The target is a RidA family protein from Alphaproteobacteria. The site is a largely helical surface, flanked by loops, that mixes charged and hydrophobic side chains. The binder is a nanobody, numbered sequentially along its chain rather than by an antibody convention. All structures here are predictions, and every verdict on binding is computed from their interfaces, not measured.

Target sequence: MADIKRINSIKNRLSSAVIHNDTAYLSGQVPWDAQNESIEDQTLDVLTKIDQTLADAGTSKDKLLSATIWLTHMEDFDAFNTVWDRWIPEGCEPSRATVGAPLAQLKNHEFRIEIAVIAAI

Starting nanobody: QVQLVEYGGGSVQAGGYLRLSCVASGSISILKYMGWYRQAPGKERELVASIRLFWDPKYADSVKGRFTISRDNAKNTVYLQMNSLKPEDTAVYYCAAKRIVGSKEMYWGQGTQVTVSS

Modelled complex:
């Protein structure tokens, strides 16, 4: 029997992470504390929030399995990678997809990046 | 609102060591930049060491090899290990932090006195 654990749930909408069969599935993270900042600062914000959610789920970035990155502007790809490459532990790189997409445009907020990850526990 | 409090200042003889710490409070988000600055009497405040999240630390040339900056993200604390202290290291040492690396907004502590006697 594989129980489902939900972390930081918003009633009737989403969980920050869902755990099933020793695997954590994280919701997409946007840079709430770095809106309207450079792609580098937005990536820092997202990755630190992912670190916290992984810890809440009982795991860490050395156990990443999969990552999906959405960029509003694909020209940000290299700058995003400079931050990502320093965040990923050597030899622990997950499978990864990076694609262009329109992201949520909230009042007075520009999100240039969103990241969703799956990790082993 | 981020508040910074420094600990560990004091007086030592030349060749001695001190360890400074700075505890941040008031912010939910991890601080992306933390650093130590110092100001000797009659001089301008200067960078001693800084650490940007995920990057290697930076040091002033005058302290390379003697001082080490480190951080504990779980405690929102930054440390400065000061070895082989010299009289010219005498200064008020200030903790500094940013929530956004590219921002002009810098938070400062009140400072702690370090005095190195010959």
């Amino acid at each position: 029997m594989a129980d489902i654990k939900r972390i930081n749930s918003i009633k009737n909408r989403l969980s920050s992470a869902v755990i099933h069969n020793d695997t954590a599935y994280l919701s997409g993270q946007v840079p709430w504390d770095a809106q309207n900042e450079s792609i580098e600062d937005q990536t820092l914000d997202v990755l630190t929030k992912i670190d916290q959610t992984l810890a809440d789920a009982g795991t860490s970035k050395d156990k990443l399995l999969s990552a999906t990155i959405w960029l509003t502007h694909m020209e940000d790809f290299d700058a995003f990678n400079t931050v990502w490459d320093r965040w990923i532990p050597e030899g622990c790189e997950p499978s990864r997809a990076t694609v262009g997409a329109p992201l949520a445009q909230l009042k007075n907020h520009e999100f240039r990046i969103e990241i969703a990850v799956i990790a082993a526990i | 609102q981020v508040q910074l409090v420094e600990y560990g200042g004091g007086s030592v003889q030349a060749g001695g060591y001190l360890r400074l710490s700075c505890v941040a409070s008031g912010s939910i988000s991890i601080l992306k930049y933390m650093g130590w600055y110092r100001q000797a009497p009659g001089k301008e405040r200067e960078l001693v060491a800084s650490i940007r999240l995920f990057w290697d630390p930076k040091y002033a040339d005058s302290v390379k090899g003697r001082f080490t900056i480190s951080r504990d993200n779980a405690k929102n604390t930054v440390y400065l290990q000061m070895n082989s202290l010299k009289p010219e290291d005498t200064a008020v040492y200030y903790c500094a932090a940013k929530r956004i690396v590219g921002s002009k907004e810098m938070y400062w502590g009140q400072g702690t006195q370090v005095t190195v006697s010959s």

At the outset, the binder's CDR1 places Ile30 against the target's Thr48 and pairs Lys32 with the target's Asp45. From CDR2, Phe54 rests among the target's Leu44, Leu47, Arg86 and Trp87, while CDR3 lies along the target's Ala34, Glu37 and Asp41. Edits are always to the binder, and the residues they touch belong to the target. Each variant is compared with the working design, the best so far.

What follows from changing serine 29 to glutamate, isoleucine 30 to phenylalanine, phenylalanine 54 to tyrosine and glycine 102 to isoleucine? Ser29 grazes Asp33, Ile30 meets Thr48, Phe54 fills its mostly hydrophobic patch, and Gly102 makes a backbone hydrogen bond to Asp41.

Predicted binding is greatly reduced, and the model finds no reliable placement. Glu29 may be repelled by Asp33, or the added hydroxyl at 54 may fit poorly, but these effects cannot be separated.

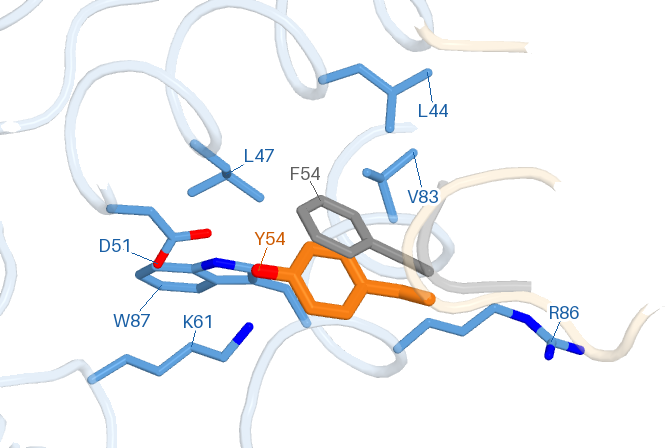
Phenylalanine 54 to tyrosine, overlaid on the earlier pose near Leu44, Leu47, Arg86 and Trp87, with the old side chain gray, the new one orange and target residues blue. In every panel, a dashed line is a polar contact in that particular model; the discussion ignores those that don't recur across predictions.

How does the design fare with phenylalanine 54 to valine and glycine 102 to proline? The ring touches Leu44, Leu47, Arg86 and Trp87, and the glycine backbone bonds to Asp41.

This variant is far less likely to bind, by the model, and its pose is uncertain. Valine offers less surface than the ring, and proline has no backbone NH to donate, so either could be responsible.

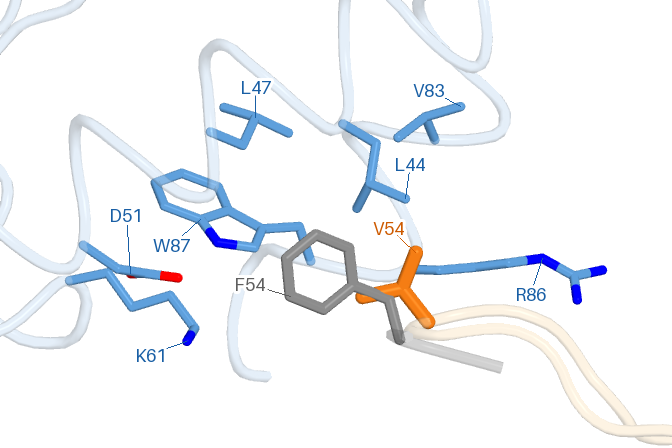
Phenylalanine 54 to valine, among the target's Leu44, Leu47, Arg86 and Trp87.

What if CDR2 takes arginine 52 to glutamate, tryptophan 55 to glycine, aspartate 56 to lysine and lysine 58 to asparagine? Arg52 brushes Glu40, Trp55 leans on Val83 and Arg86, and the other two have no lasting contact.

Predicted binding is improved, and this becomes the working design. Glu52 forms a salt bridge with Arg86, while positions 55, 56 and 58 hold no steady contact. The pose shifts: the binder's Lys32 leaves Leu44 and trades Asp45 for Asp41, Ile30 gains Asp45, Leu53 gains Leu44, and Ile100 loses Glu37. Charge pairing with Arg86 is a plausible reason, though no edit is isolated.

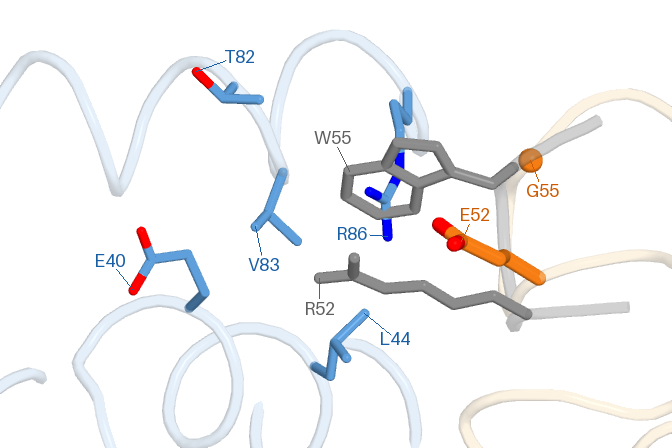
Tryptophan 55 to glycine and arginine 52 to glutamate, near the target's Glu40, Val83 and Arg86.

With those edits carried forward, what comes of phenylalanine 54 to arginine and glycine 102 to lysine? Phe54 still occupies its patch, but Gly102 now only skims Glu37.

The model rates binding far less likely and cannot settle on a pose. Arginine at 54 would bring a positive charge among the target's leucines and close to Arg86, probably a poor match, although Lys102 may contribute.

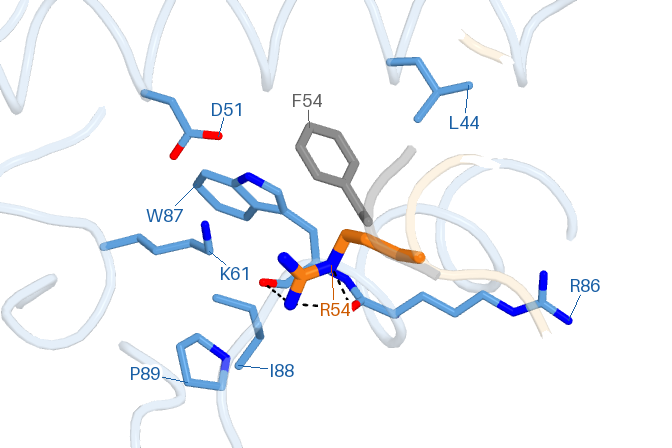
Phenylalanine 54 to arginine, near the target's Leu44, Lys61, Arg86 and Trp87.

What is the effect of lysine 32 to tyrosine with phenylalanine 54 to lysine? Lys32 is paired with Asp41, and Phe54 lies against Leu44, Leu47, Arg86 and Trp87.

Predicted binding drops sharply, with no dependable pose. Both edits seem mismatched, since one removes the charge facing an acid and the other puts a charge on a largely nonpolar surface.

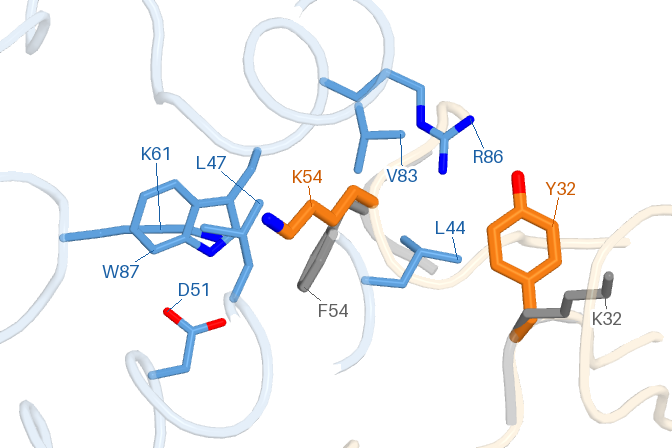
Phenylalanine 54 to lysine and lysine 32 to tyrosine, overlaid on the earlier pose near the target's Leu44, Leu47, Arg86 and Trp87.

Where do serine 29 to threonine, leucine 53 to glycine, valine 101 to tyrosine and glycine 102 to serine lead? Leu53 touches Leu44 and makes a backbone hydrogen bond to Arg86. The others lightly touch target loops: Ser29 at Asp33, Val101 at Asp33 and Glu37, and Gly102 at Glu37.

Binding becomes much less likely, by the model. Tyr101 lies against Asp33, Ala34 and Glu37 and hydrogen bonds to the backbone of the first two, while Thr29 changes little and Ser102 loses contact. Gly53 hardly reaches Leu44, and both its hydrogen bond and the binder's Glu52 salt bridge to Arg86 disappear. Gains at the loop and elsewhere apparently cannot offset the weakened CDR2 hold.

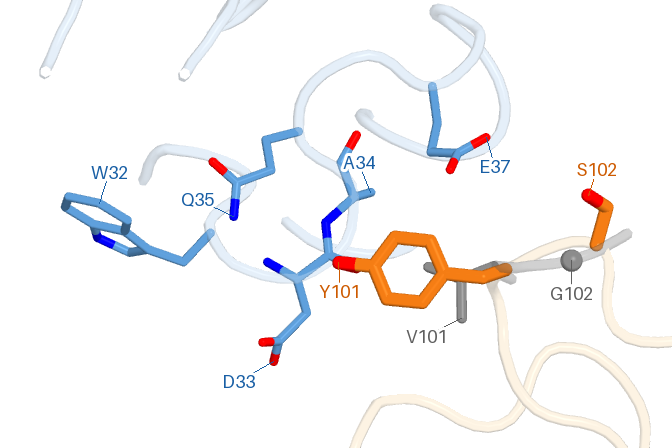
Valine 101 to tyrosine and glycine 102 to serine, beside the target's Asp33, Ala34 and Glu37.

What happens with isoleucine 30 to phenylalanine, leucine 53 to tyrosine, phenylalanine 54 to valine and isoleucine 100 to phenylalanine? Ile30 touches Asp45 and Thr48, Leu53 engages Leu44 and Arg86, Phe54 fills its patch, and Ile100 covers Asp41, Leu44 and Asp45.

A large reduction in predicted binding follows, and the pose moves. Tyr53 adds Thr48 and a hydrogen bond to Asp51 but lets go of Arg86. Phe30 loses Asp45, Val54 loses Leu47, Phe100 moves toward the Asp33 loop, and the binder's Lys32 switches back to Asp45. The altered side chain sizes may disrupt the fit along the helix.

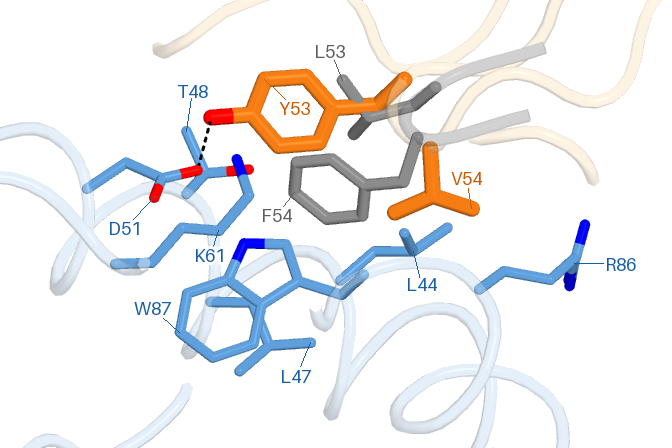
Phenylalanine 54 to valine and leucine 53 to tyrosine, near the target's Leu44, Leu47, Thr48 and Asp51.

How do serine 29 to glycine and isoleucine 30 to leucine compare? Ser29 just reaches Asp33, and Ile30 sits against Asp45 and Thr48.

Predicted binding is strongly reduced. Gly29 has no steady contact, and Leu30 keeps Thr48 but loses Asp45. The binder's Phe54 picks up Thr48, while Leu53 loses its hydrogen bond to Arg86. Isoleucine's branching near the backbone may suit this spot, or glycine may loosen CDR1.

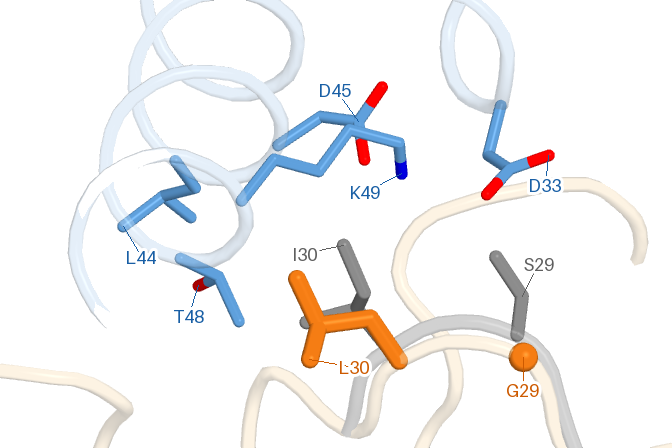
Isoleucine 30 to leucine and serine 29 to glycine, near the target's Asp33, Asp45 and Thr48.

What about asparagine 58 to lysine and glycine 102 to arginine? Asn58 has no stable partner, and Gly102 grazes Glu37.

Predicted binding is essentially unchanged, so the working design stays. Lys58 finds no partner either, and Arg102 only grazes Glu37 without forming a salt bridge, though the binder's Lys32 regains Leu44. Both positions seem peripheral in this pose, which points to Arg54 as the likelier problem when it was paired with Lys102.

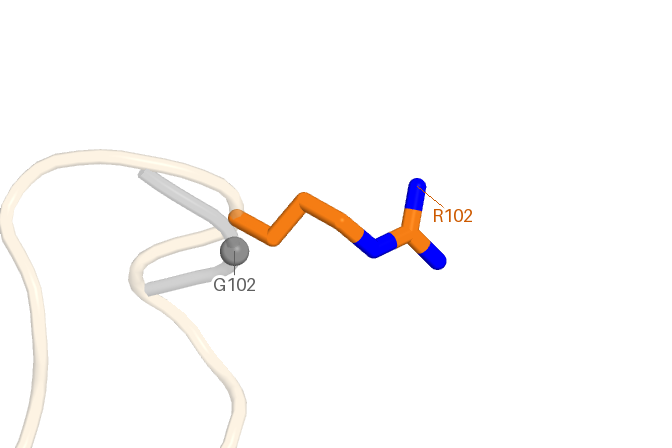
Glycine 102 to arginine, with no target residue near enough to be drawn.

What results from lysine 32 to arginine and valine 101 to tyrosine? Lys32 forms its salt bridge with Asp41, and Val101 brushes Asp33 and Glu37.

The variant is much less likely to bind, by the model, which cannot place it reliably. Arginine keeps the charge, so its broader tip may fit badly. However, Tyr101 also appeared in an earlier poor variant and could be the cause.

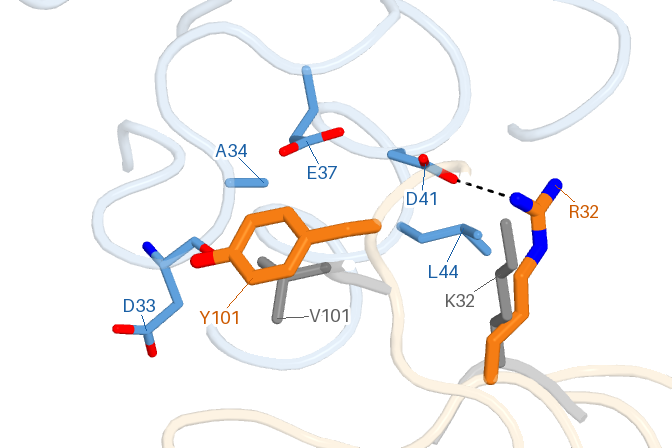
Valine 101 to tyrosine and lysine 32 to arginine, near the target's Asp33, Glu37 and Asp41.

How does the model judge phenylalanine 54 to leucine with valine 101 to proline? The ring spans Leu44, Leu47, Arg86 and Trp87, while the valine sits at the edge of Asp33 and Glu37.

Predicted binding falls steeply, and no clear pose emerges. Leucine is hydrophobic but lacks the ring's flat face, and proline may distort CDR3.

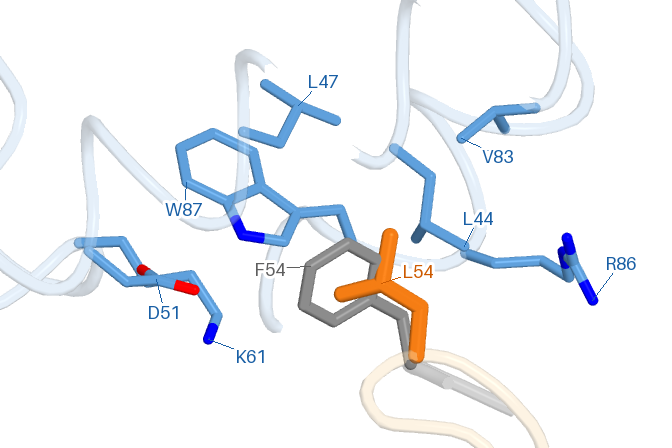
Phenylalanine 54 to leucine, among the target's Leu44, Leu47, Arg86 and Trp87.

What comes of serine 29 to isoleucine, isoleucine 30 to asparagine, leucine 53 to methionine and isoleucine 100 to glycine? Ser29 skims Asp33, the other three line the helix from Asp41 to Thr48, and Leu53 also bonds to Arg86.

By the model, binding is far less likely and the placement is unresolved. Asn30 and Gly100 both remove nonpolar surface from the helix contact, a reasonable but unproven explanation.

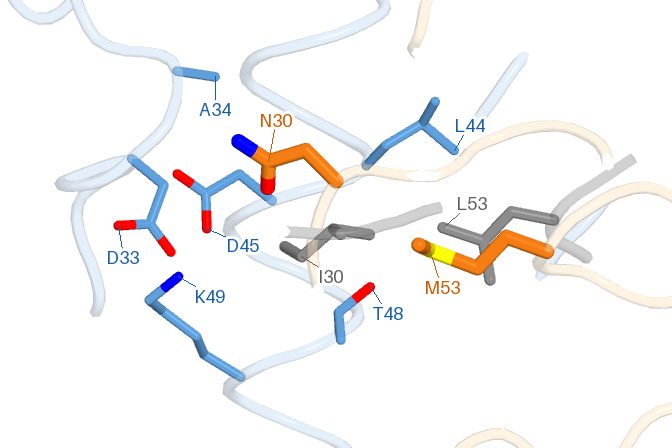
Isoleucine 30 to asparagine and leucine 53 to methionine, overlaid on the earlier pose near the target's Leu44, Asp45 and Thr48.

What if the edits are glutamate 52 to tyrosine and valine 101 to alanine? Glu52 pairs with Arg86, and Val101 lightly meets Asp33 and Glu37.

Predicted binding is heavily reduced, without a trustworthy pose. Tyrosine cannot supply the negative charge that Arg86 pairs with. This fits a role for the salt bridge, although Ala101 could also matter.

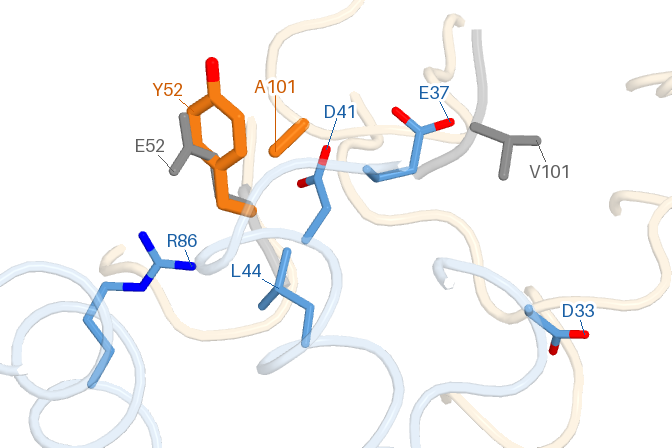
Valine 101 to alanine and glutamate 52 to tyrosine, overlaid on the earlier pose near the target's Asp33, Glu37 and Arg86.

How do serine 29 to asparagine, isoleucine 30 to methionine, phenylalanine 54 to leucine and valine 101 to lysine turn out? Ile30 rests on Asp45 and Thr48, Phe54 fills its patch, and Ser29 and Val101 graze the Asp33 loop.

The model finds binding much less likely and gives no firm placement. Met30 and Leu54 remain hydrophobic, so shape may matter there, but the other two edits cloud that inference.

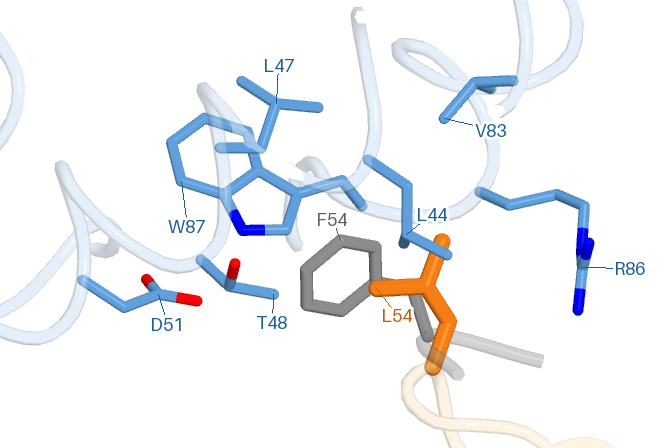
Phenylalanine 54 to leucine, near the target's Leu44, Leu47, Thr48 and Trp87.

What is the outcome of serine 29 to tyrosine with glycine 102 to asparagine? Ser29 has a faint contact with Asp33, as does Gly102 with Glu37.

This variant is more likely to bind, by the model, and becomes the working design. Tyr29 lies against Asp33, Asn102 still only brushes Glu37, and the binder's Ser103 gains a hydrogen bond to Asp41. The ring probably extends the interface, and Asn102 may reposition its neighbor, but neither edit is tested alone.

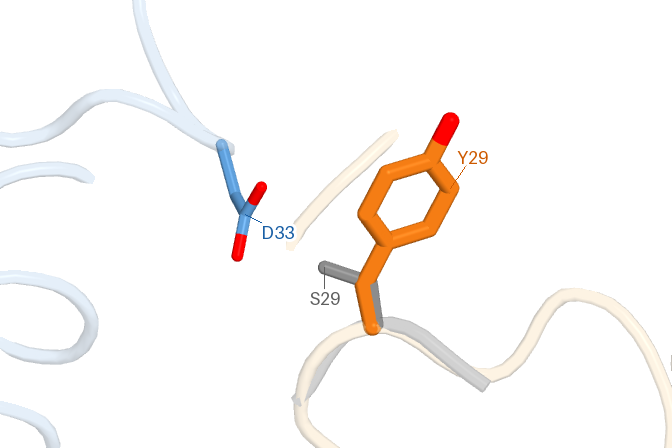
Serine 29 to tyrosine, beside the target's Asp33.

From there, what follows from lysine 32 to alanine and valine 101 to lysine? Lys32 both lies against Asp41 and pairs with its charge, while Val101 skims Asp33 and Glu37.

Predicted binding is greatly reduced, and the pose is indeterminate. Alanine cannot make the salt bridge, and a lysine near the loop's acids apparently does not compensate, or is itself harmful.

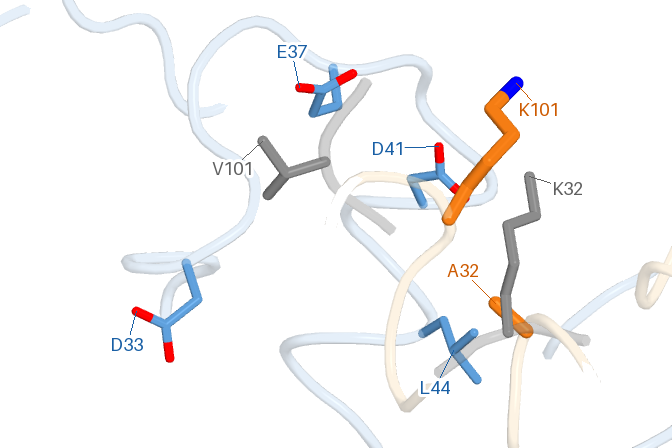
Lysine 32 to alanine and valine 101 to lysine, near the target's Asp33, Glu37 and Asp41.

What about leucine 53 to arginine with phenylalanine 54 to leucine? Both touch Leu44, Leu53 makes its backbone hydrogen bond to Arg86, and Phe54 also reaches Leu47, Arg86 and Trp87.

Predicted binding is reduced. Arg53 keeps Leu44 but loses the hydrogen bond, and Leu54 keeps only Leu44 and Trp87. The binder's Ser103 gains a hydrogen bond to Glu37, which seemingly cannot make up for the lost contact with Leu47 and Arg86.

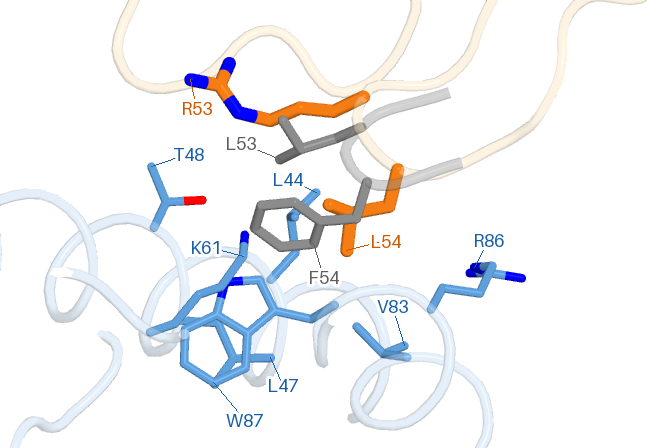
Phenylalanine 54 to leucine and leucine 53 to arginine, near the target's Leu44, Leu47, Arg86 and Trp87.

The best design overall carries Tyr29, Glu52, Gly55, Lys56, Asn58 and Asn102. It is far more likely to bind than the starting nanobody, by the model, although its predicted interface is only moderately confident.

Final nanobody: QVQLVEYGGGSVQAGGYLRLSCVASGSIYILKYMGWYRQAPGKERELVASIELFGKPNYADSVKGRFTISRDNAKNTVYLQMNSLKPEDTAVYYCAAKRIVNSKEMYWGQGTQVTVSS

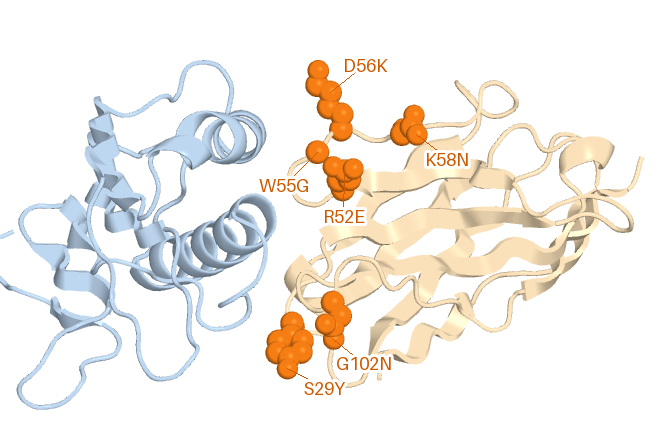
The whole final complex, with the target pale blue, the binder pale orange and side chains that differ from the start as orange spheres.

Against this target, the predictions favor phenylalanine at binder position 54, set among the target's Leu44, Leu47, Arg86 and Trp87, with branched hydrophobic Ile30, Leu53 and Ile100 along the helix. They also favor matched charges, with binder Glu52 facing the target's Arg86 and binder Lys32 facing its Asp41, backed by hydrogen bonds from Leu53 and Ser103 respectively. At the rim, binder Tyr29 usefully covers the target's Asp33, while positions 58 and 102 appear more tolerant.

The predictions argue against shrinking or charging position 54, breaking either salt bridge, or reshaping the hydrophobic side chains on the helix. Every variant that replaces Val101 also fares poorly, which its light contacts do not explain. Because edits always come in groups, these preferences are patterns across variants and remain inferences for any single position.